# Antibody mutations at the interface with a Tim44-like domain

The target was a Tim44-like domain-containing protein from Pseudomonadota, possibly a single domain of it. Its site comprised several strands, a short helical segment and the C-terminal tail.

Target sequence: MYAEIKLDIDERHGATQRTEVVTLNADVLEASEEGHRQIVSVRFHGMLREDSEQATPFDETWHLSRPADASRGWVVAGIQQNI

Starting antibody Fv: VH: EVKLHQSGAELVNPGASVKISCKAPGYDITKFNMEWVKQRPGHGLEWIGEINAGVGFINYNEKFKDKATFTADTSSNTAYMQLSSLTSDDSAVYYCAKARFDYWGQGTTVTVSS VL: DIELTQSPSSMYASLGERVTITCKASQDIDYVLNWFQQKPGKSPKTLIYHASYLADGVPSRFSGSGSGQDYSLIISSLEFEDMGIYYCLQKYGRLFTFGGGTKLELK

A model of the two together, with the target as the first chain:
């Protein structure tokens, strides 16, 4: 999960060739089960450094989903870019 | 260069539908959400919702869930918002914006004739 | 839903004056608040993101502060070009909401 989040952050912020995650915090905002699916909403926030030496904030909420029987792993069902 | 280009002004009859386009060359609508915002004179800004065309994520403000429908065409990097069952309350300027609201379209004025 | 209350709804100020506009949230939003400026006939423009970070190309006379439920936009010395309507936006909740706006006019 952490490596996937870092790769996705790098890709979406990748106007530069170098993005460093300085800090990373994760808050579970909601967890639910709807029929045959589990849904977990996680806020990822912290500081990034891109090409410059000054860190800037990032803040995103990821909506993760998997089958309720856990037969498959979590997939990203949605992302909200909070900033 | 990121630019958002919206379709032109619409004058429509009550009960009709309108579809607003937002072409977004310069950023990938599968990576960053497209946000939709309504502005009526005297009512400020209202967030309608957002779409991510990559994962198929659509998130409506509950106030607009029966009014607005979001779609997208990834091959043309264009997002769409359809407004249905138009009334005079739907007369407004509608904006698209890139996630993080760092780029905004020029706005599309919709006027519902009385 | 998270409500944002902006104060004042409108104000007059003189050139060179320090201007403060406030935005109060109905719950803690942990700095997830942006400030926008909209001039007549134009699209909104981001000034401040994440409560206190200045957007690219925005003059340094603009600043943001606050935490929890209470946030402020500050213009240290008002310029003629700063007239317009200012909005806050919270993006902490699943449903994003704007404040009601503050109209800033030259005295």
């Amino acid at each position: 999960m952490y490596a996937e989040i870092k790769l996705d952050i790098d890709e979406r912020h990748g106007a530069t060739q170098r993005t460093e995650v300085v800090t990373l915090n994760a808050d579970v905002l909601e967890a639910s089960e709807e029929g045959h699916r589990q849904i977990v909403s996680v806020r990822f926030h912290g500081m990034l450094r891109e090409d410059s030496e000054q860190a800037t904030p990032f803040d995103e909420t990821w909506h993760l989903s998997r089958p309720a029987d856990a037969s498959r792993g979590w997939v990203v069902a949605g992302i909200q870019q909070n900033i | 260069e990121v630019k958002l280009h919206q379709s032109g002004a619409e004058l429509v009859n009550p009960g009709a539908s309108v579809k607003i386009s937002c072409k977004a060359p310069g950023y990938d609508i599968t990576k960053f959400n497209m946000e939709w915002v309504k502005q009526r004179p005297g009512h400020g800004l209202e967030w309608i919702g957002e779409i991510n065309a990559g994962v198929g994520f659509i998130n409506y403000n509950e106030k607009f869930k029966d009014k607005a429908t979001f779609t997208a065409d990834t091959s043309s990097n264009t997002a769409y918002m359809q407004l249905s069952s138009l009334t005079s309350d739907d007369s407004a300027v509608y904006y698209c914006a890139k996630a993080r609201f760092d780029y905004w379209g020029q706005g599309t004025t919709v006027t519902v004739s009385s | 839903d998270i409500e944002l209350t902006q104060s004042p709804s409108s104000m007059y100020a003189s050139l060179g004056e320090r201007v403060t506009i406030t935005c109060k949230a109905s719950q803690d939003i942990d700095y997830v608040l942006n400030w926008f400026q909209q001039k007549p006939g134009k699209s909104p423009k981001t000034l401040i993101y994440h409560a206190s970070y200045l957007a690219d190309g925005v003059p340094s006379r603009f600043s943001g502060s606050g935490s929890g439920q209470d946030y402020s936009l500050i213009i240290s010395s008002l310029e003629f070009e700063d007239m317009g309507i200012y909005y806050c936006l919270q993006k902490y909740g699943r449903l994003f909401t704007f404040g009601g706006g503050t109209k800033l006019e030259l005295k």

All structures and binding effects were predicted from modelled interfaces, and none was measured. Numbering ran sequentially along each chain. Each mutant was compared with the baseline, the best design up to that point.

## Heavy-chain N52H/V55I and light-chain R94Y

These mutations boosted predicted affinity and formed the new baseline. Light-chain Y94, in CDR-L3, kept arginine's backbone hydrogen bond to target Q80 and added packing against H63 and Q80. In heavy-chain CDR-H2, I55 settled against target G78 and I79, which valine had hardly reached, while H52 made only marginal contact. Fuller coverage of the strands probably helped, although no mutation was isolated.

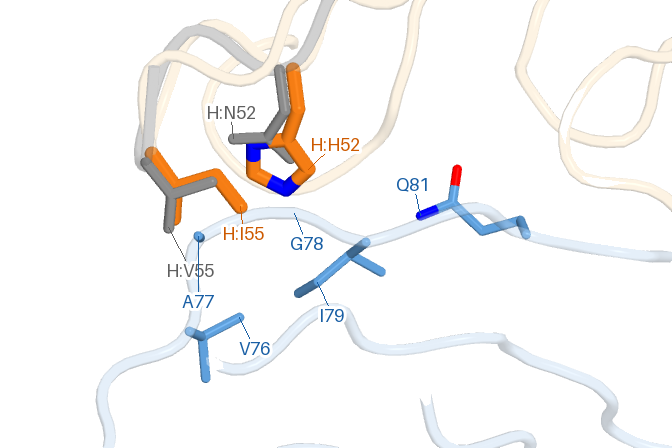
Heavy-chain V55I and N52H near target G78, I79 and Q81, with old side chains gray, new ones orange and target residues blue. Throughout, dashed lines are the polar contacts of just the one model drawn; a bond that most other predictions lack is treated as absent in the text.

## Heavy-chain A99H and light-chain F96E

With this pair, binding was expected to increase, and both mutations were carried forward. Heavy-chain H99, in CDR-H3, lay against target Q81 as alanine had. Light-chain F96, in CDR-L3, had only grazed target Q80 and Q81, and glutamate made no stable contact. The contacts did not explain the gain.

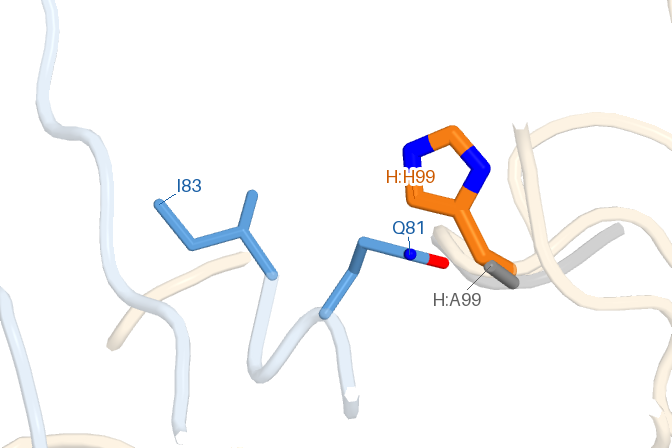
Heavy-chain A99H beside target Q81 and I83.

## Light-chain Y92D/Y94F

In the presence of Y92D/Y94F, modelled binding appeared greatly diminished, and the baseline stood. Light-chain D92, in CDR-L3, lost tyrosine's packing on target R43 and formed no salt bridge in its place. Light-chain F94 still met target H63, but shifted toward L29 and S41 and lost its hold on Q80. Either loss could have contributed.

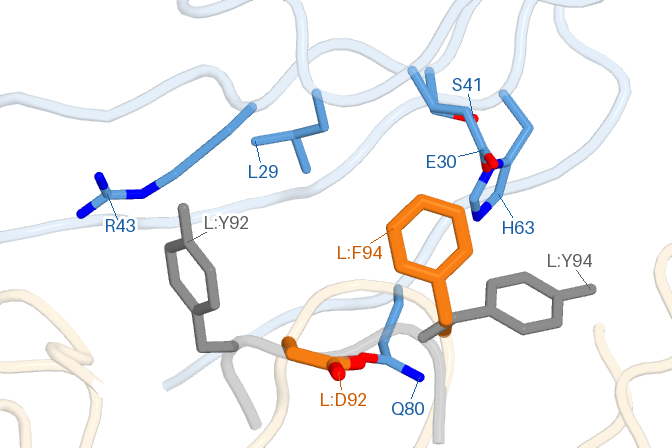
Light-chain Y94F and Y92D near target L29, R43, H63 and Q80.

## Heavy-chain F32Y and light-chain Y94G

These mutations severely compromised predicted affinity and were dropped. Light-chain G94 retained the backbone hydrogen bond to target Q80 but had no side chain to cover H63 and Q80, suggesting that the bond alone was insufficient. In CDR-H1, heavy-chain Y32 only brushed target R12, against which phenylalanine had rested.

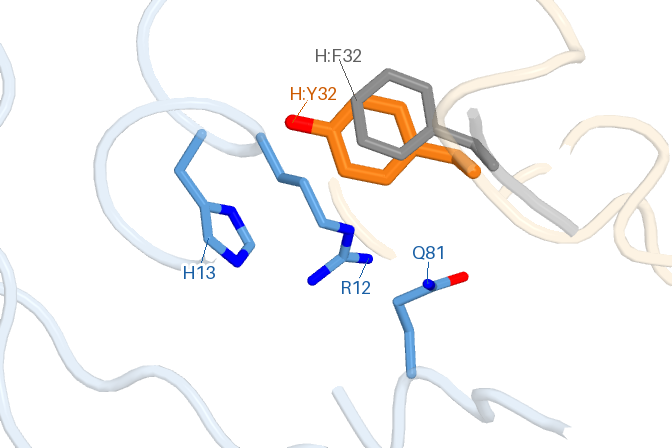
Heavy-chain F32Y near target R12, H13 and Q81.

## Heavy-chain D102P and light-chain E96R

Binding of this mutant was expected to increase, and it became the baseline. Where glutamate had made no stable contact, light-chain R96 packed against target Q80 and hydrogen-bonded to the Q81 backbone and to N82. Arginine's reach and hydrogen-bond donors plausibly suited this amide-rich stretch. Heavy-chain F32 also gained contact with target H13. Heavy-chain position 102, in CDR-H3, stayed clear of the target, although proline may have acted through loop shape.

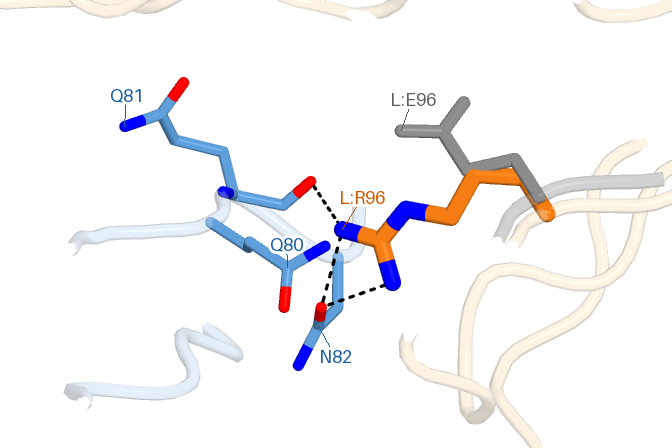
Light-chain E96R beside target Q80, Q81 and N82.

## Light-chain Y92W/R96Q

With Y92W/R96Q present, modelled binding appeared diminished, and neither mutation was kept. Light-chain Q96, polar but shorter and uncharged, reproduced none of arginine's contacts with target Q80–N82. The bulkier light-chain W92 only skimmed target R43, and heavy-chain N33 lost a hydrogen bond to target Q81.

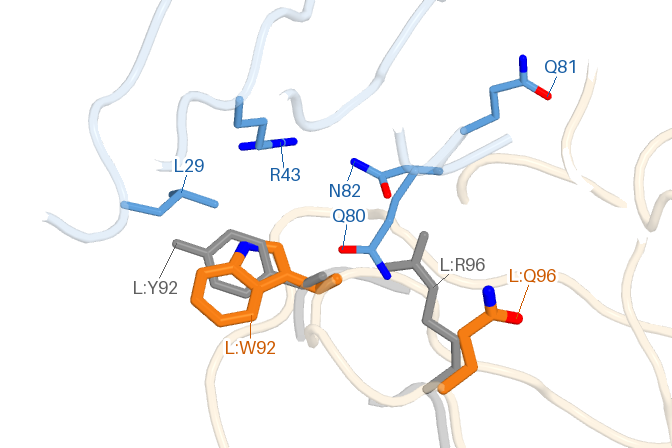
Light-chain R96Q and Y92W near target R43, Q80, Q81 and N82.

## Heavy-chain K31N/F32Y/H99T

These mutations left predicted affinity about the same and were not adopted. Heavy-chain N31 and Y32 gave up packing on the target helix at R12 and H13. However, N31 hydrogen-bonded through its backbone to target Q81, and heavy-chain T99 exchanged histidine's bond to the target I83 backbone for one to Q81. These bonds may have offset the lost packing.

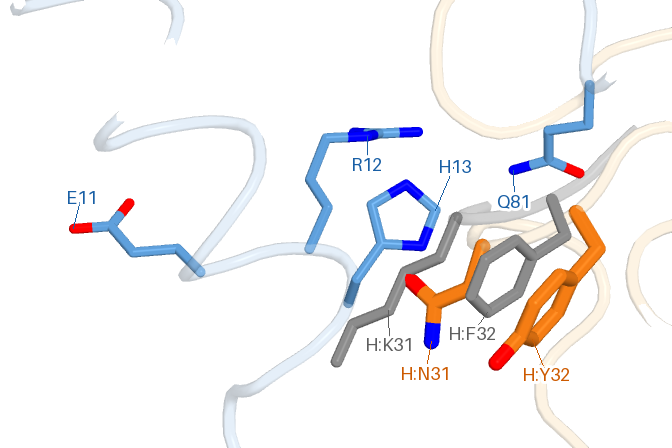
Heavy-chain F32Y and K31N near target R12, H13 and Q81.

## Heavy-chain E50D and light-chain D30L/Y94R

Binding was expected to fall sharply for this mutant, which was discarded. Its placement on the target was too uncertain to assign new contacts. In the baseline, heavy-chain E50 (CDR-H2) hydrogen-bonded to target Q80, light-chain D30 (CDR-L1) formed a salt bridge with target R43, and light-chain Y94 covered target H63 and Q80. Shortening one acid, removing the other and losing the ring could each have been costly.

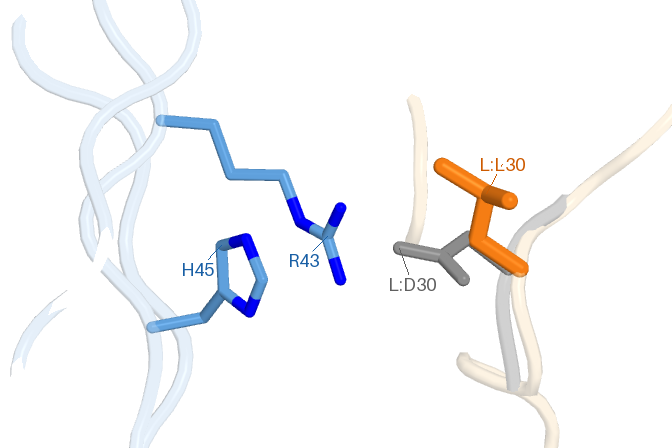
Light-chain D30L, superimposed on the baseline pose, near target R43 and H45.

## Heavy-chain F32W and light-chain Y94N

In the presence of this pair, modelled binding appeared diminished, and the baseline was retained. Heavy-chain W32 preserved phenylalanine's packing on target R12, H13 and Q81. Light-chain N94 kept the backbone bond to target Q80 but lost the packing on H63 and Q80, making the missing ring the likelier cause.

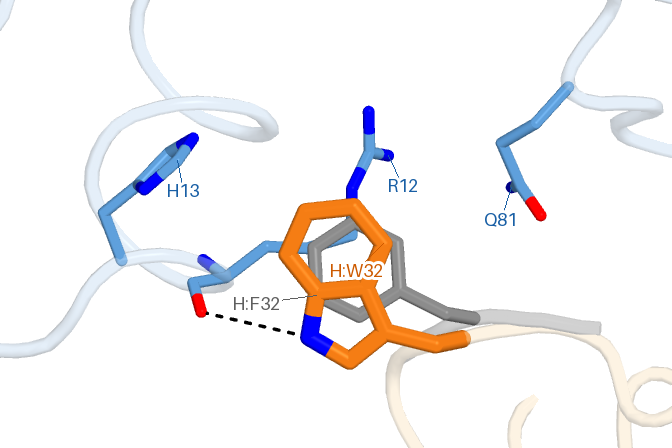
Heavy-chain F32W beside target R12, H13 and Q81.

## Heavy-chain N33S/I55V/N59L

These mutations largely spared predicted affinity but did not displace the baseline. Heavy-chain S33, in CDR-H1, lost asparagine's bond to the target I79 backbone yet still hydrogen-bonded to Q81, suggesting that a smaller polar residue could serve. Heavy-chain V55 now packed on target V76, G78 and I79, so that contact did not require isoleucine. Heavy-chain L59, like asparagine, scarcely reached target Q80.

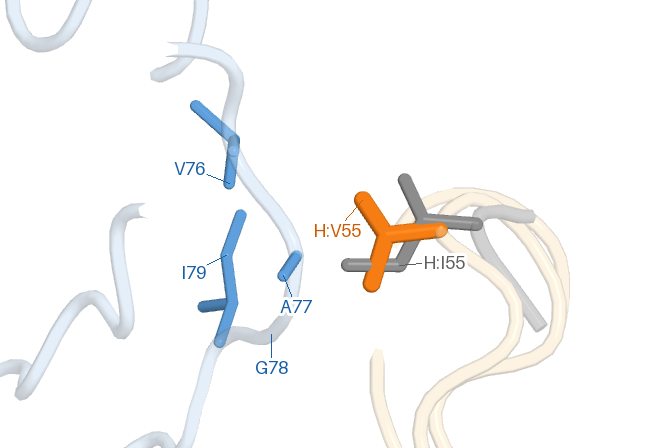
Heavy-chain I55V along target V76–I79.

## Heavy-chain F32V and light-chain Y49S/Y92L

Binding of this mutant was expected to stay about level, and the baseline stood. Heavy-chain V32 no longer reached the target helix, and light-chain S49, a framework residue, lost tyrosine's packing on target P57 and I83. Light-chain L92 still lay against target R43, while heavy-chain R100 gained a hydrogen bond to target H13. All three rings therefore seemed replaceable in this combination.

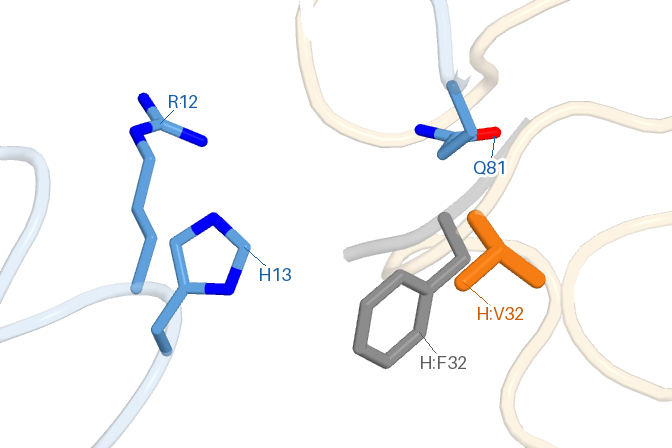
Heavy-chain F32V near target R12, H13 and Q81.

## Heavy-chain F57Y and light-chain Y53K

With these mutations present, modelled binding appeared greatly diminished, and they were dropped. Heavy-chain Y57, in CDR-H2, kept phenylalanine's contacts with target H63 and G78–Q80. Light-chain K53, in CDR-L2, still met target P57 but lost M47, and heavy-chain F32 lost the helix. A charge beside a nonpolar patch or a poorly accommodated hydroxyl may have been unfavorable, but the contacts did not fully explain so large a decline.

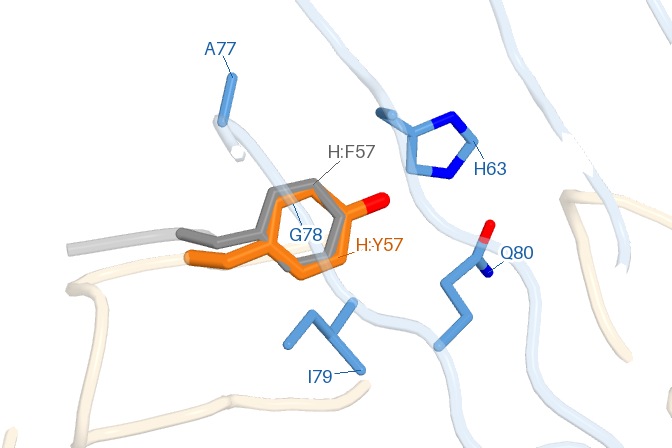
Heavy-chain F57Y against target H63 and G78–Q80.

## Heavy-chain H52Y and light-chain K91R

These mutations had little effect on predicted affinity and were not kept. Heavy-chain Y52 reached further than histidine, hydrogen-bonding to target R12 and packing on R12 and I79, while heavy-chain F32 lost its packing. Light-chain R91, in CDR-L3, preserved lysine's contact with target N82 and bond to the I83 backbone, and also rested on I83. Gains and losses may have cancelled.

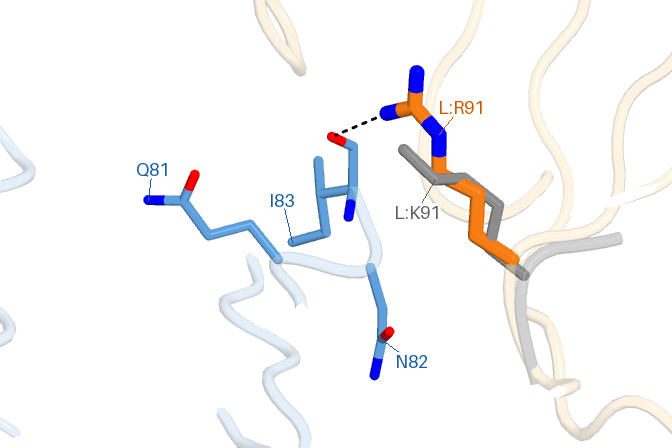
Light-chain K91R beside target Q81, N82 and I83.

## Heavy-chain K31D/H99A

For K31D/H99A, binding was expected to remain near that of the baseline, which was retained. Heavy-chain D31 lost lysine's packing on target R12 without forming a salt bridge, and heavy-chain F32 also left the helix. Heavy-chain A99 traded the bond to the target I83 backbone for packing on Q81. The helix contacts again seemed dispensable.

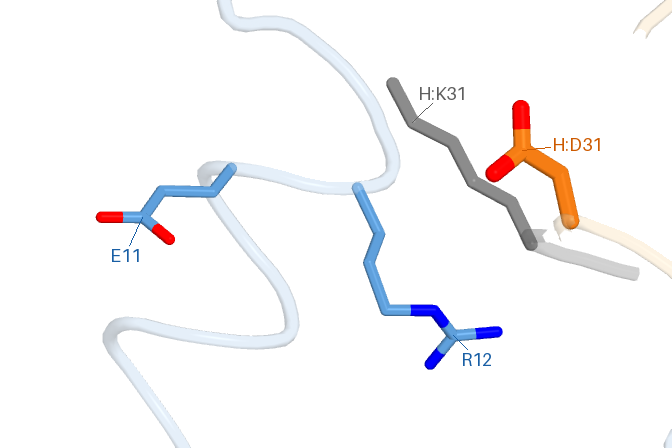
Heavy-chain K31D near target E11 and R12.

## Heavy-chain K31S and light-chain D30N/R96T

In the presence of these mutations, modelled binding appeared greatly diminished, and none was carried forward. Light-chain T96 lost arginine's hold on target Q80–N82. Light-chain N30 stayed against target R43 but could not form the salt bridge, and relief of the like-charge pairing with target D27 evidently did not compensate. Heavy-chain S31 exchanged packing on target R12 for a backbone bond to Q81. As the earlier position 31 mutants had held level, the light-chain changes were the likelier causes.

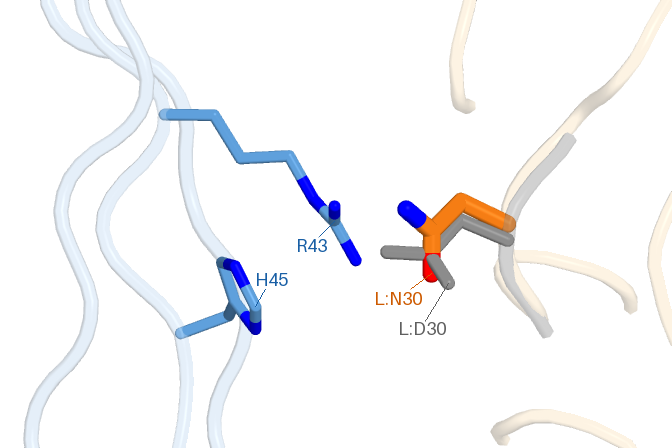
Light-chain D30N beside target R43 and H45.

## Heavy-chain H99F and light-chain R96L

These mutations severely compromised predicted affinity and were discarded. Neither nonpolar side chain made stable contact. Heavy-chain F99 lost the bond to the target I83 backbone, and light-chain L96 lost all contact with target Q80–N82. The target's polar tail probably needed hydrogen-bond donors that these side chains lacked.

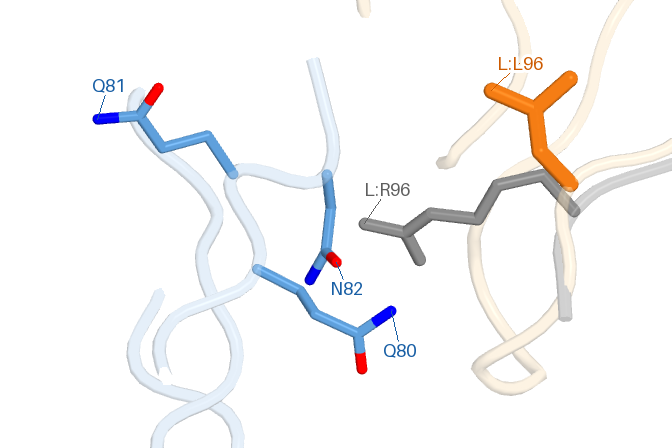
Light-chain R96L near target Q80, Q81 and N82.

## Light-chain Y94E/R96P

With Y94E/R96P, binding was expected to decrease steeply, and the baseline stood. Light-chain E94 lost contact with target H63 and Q80 and placed a negative charge near target E30. Light-chain P96 made none of arginine's contacts and may also have distorted CDR-L3.

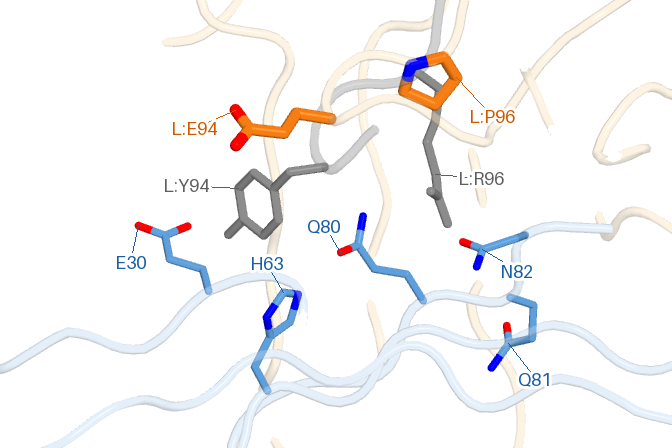
Light-chain Y94E and R96P near target E30, H63 and Q80–N82.

## Final design and preferences of the target

The best design carried heavy-chain N52H/V55I/A99H/D102P and light-chain R94Y/F96R. It was predicted to bind far better than the starting antibody, with a confidently modelled interface.

Final sequence: VH: EVKLHQSGAELVNPGASVKISCKAPGYDITKFNMEWVKQRPGHGLEWIGEIHAGIGFINYNEKFKDKATFTADTSSNTAYMQLSSLTSDDSAVYYCAKHRFPYWGQGTTVTVSS VL: DIELTQSPSSMYASLGERVTITCKASQDIDYVLNWFQQKPGKSPKTLIYHASYLADGVPSRFSGSGSGQDYSLIISSLEFEDMGIYYCLQKYGYLRTFGGGTKLELK

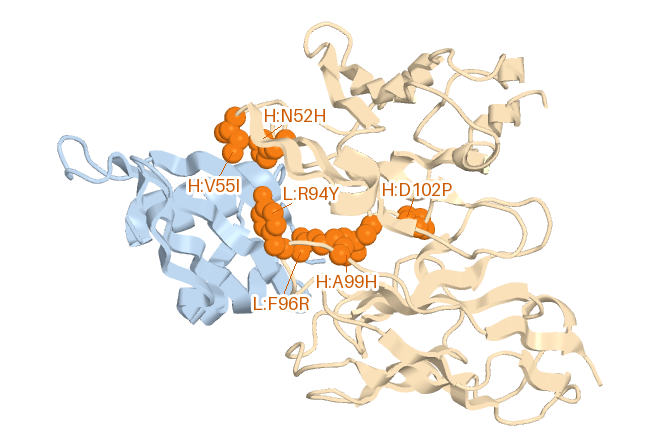
The final complex, with the target pale blue, the binder pale orange and side chains that differ from the start as orange spheres.

The predictions favored a binder centered on target Q80–I83, with tyrosine at light-chain 94 covering H63 and Q80, and arginine at light-chain 96 hydrogen-bonding to Q81 and N82. Every mutant that replaced either, once installed, fared worse, although always alongside other mutations. The favored supporting residues were an acid at light-chain 30 and tyrosine or leucine at light-chain 92 for target R43, glutamate at heavy-chain 50 for target Q80, and a basic residue at light-chain 91 for the tail. Phenylalanine at heavy-chain 57 over the strands and tyrosine at light-chain 53 over target M47 and P57 also seemed worth keeping.

Heavy-chain 31, 32, 33, 52, 55 and 99 tolerated some substitution, and added contact with the target helix brought no clear benefit. The predictions argued against small or charged residues at light-chain 94, shorter or nonpolar residues at light-chain 96, and removal of the charge facing target R43.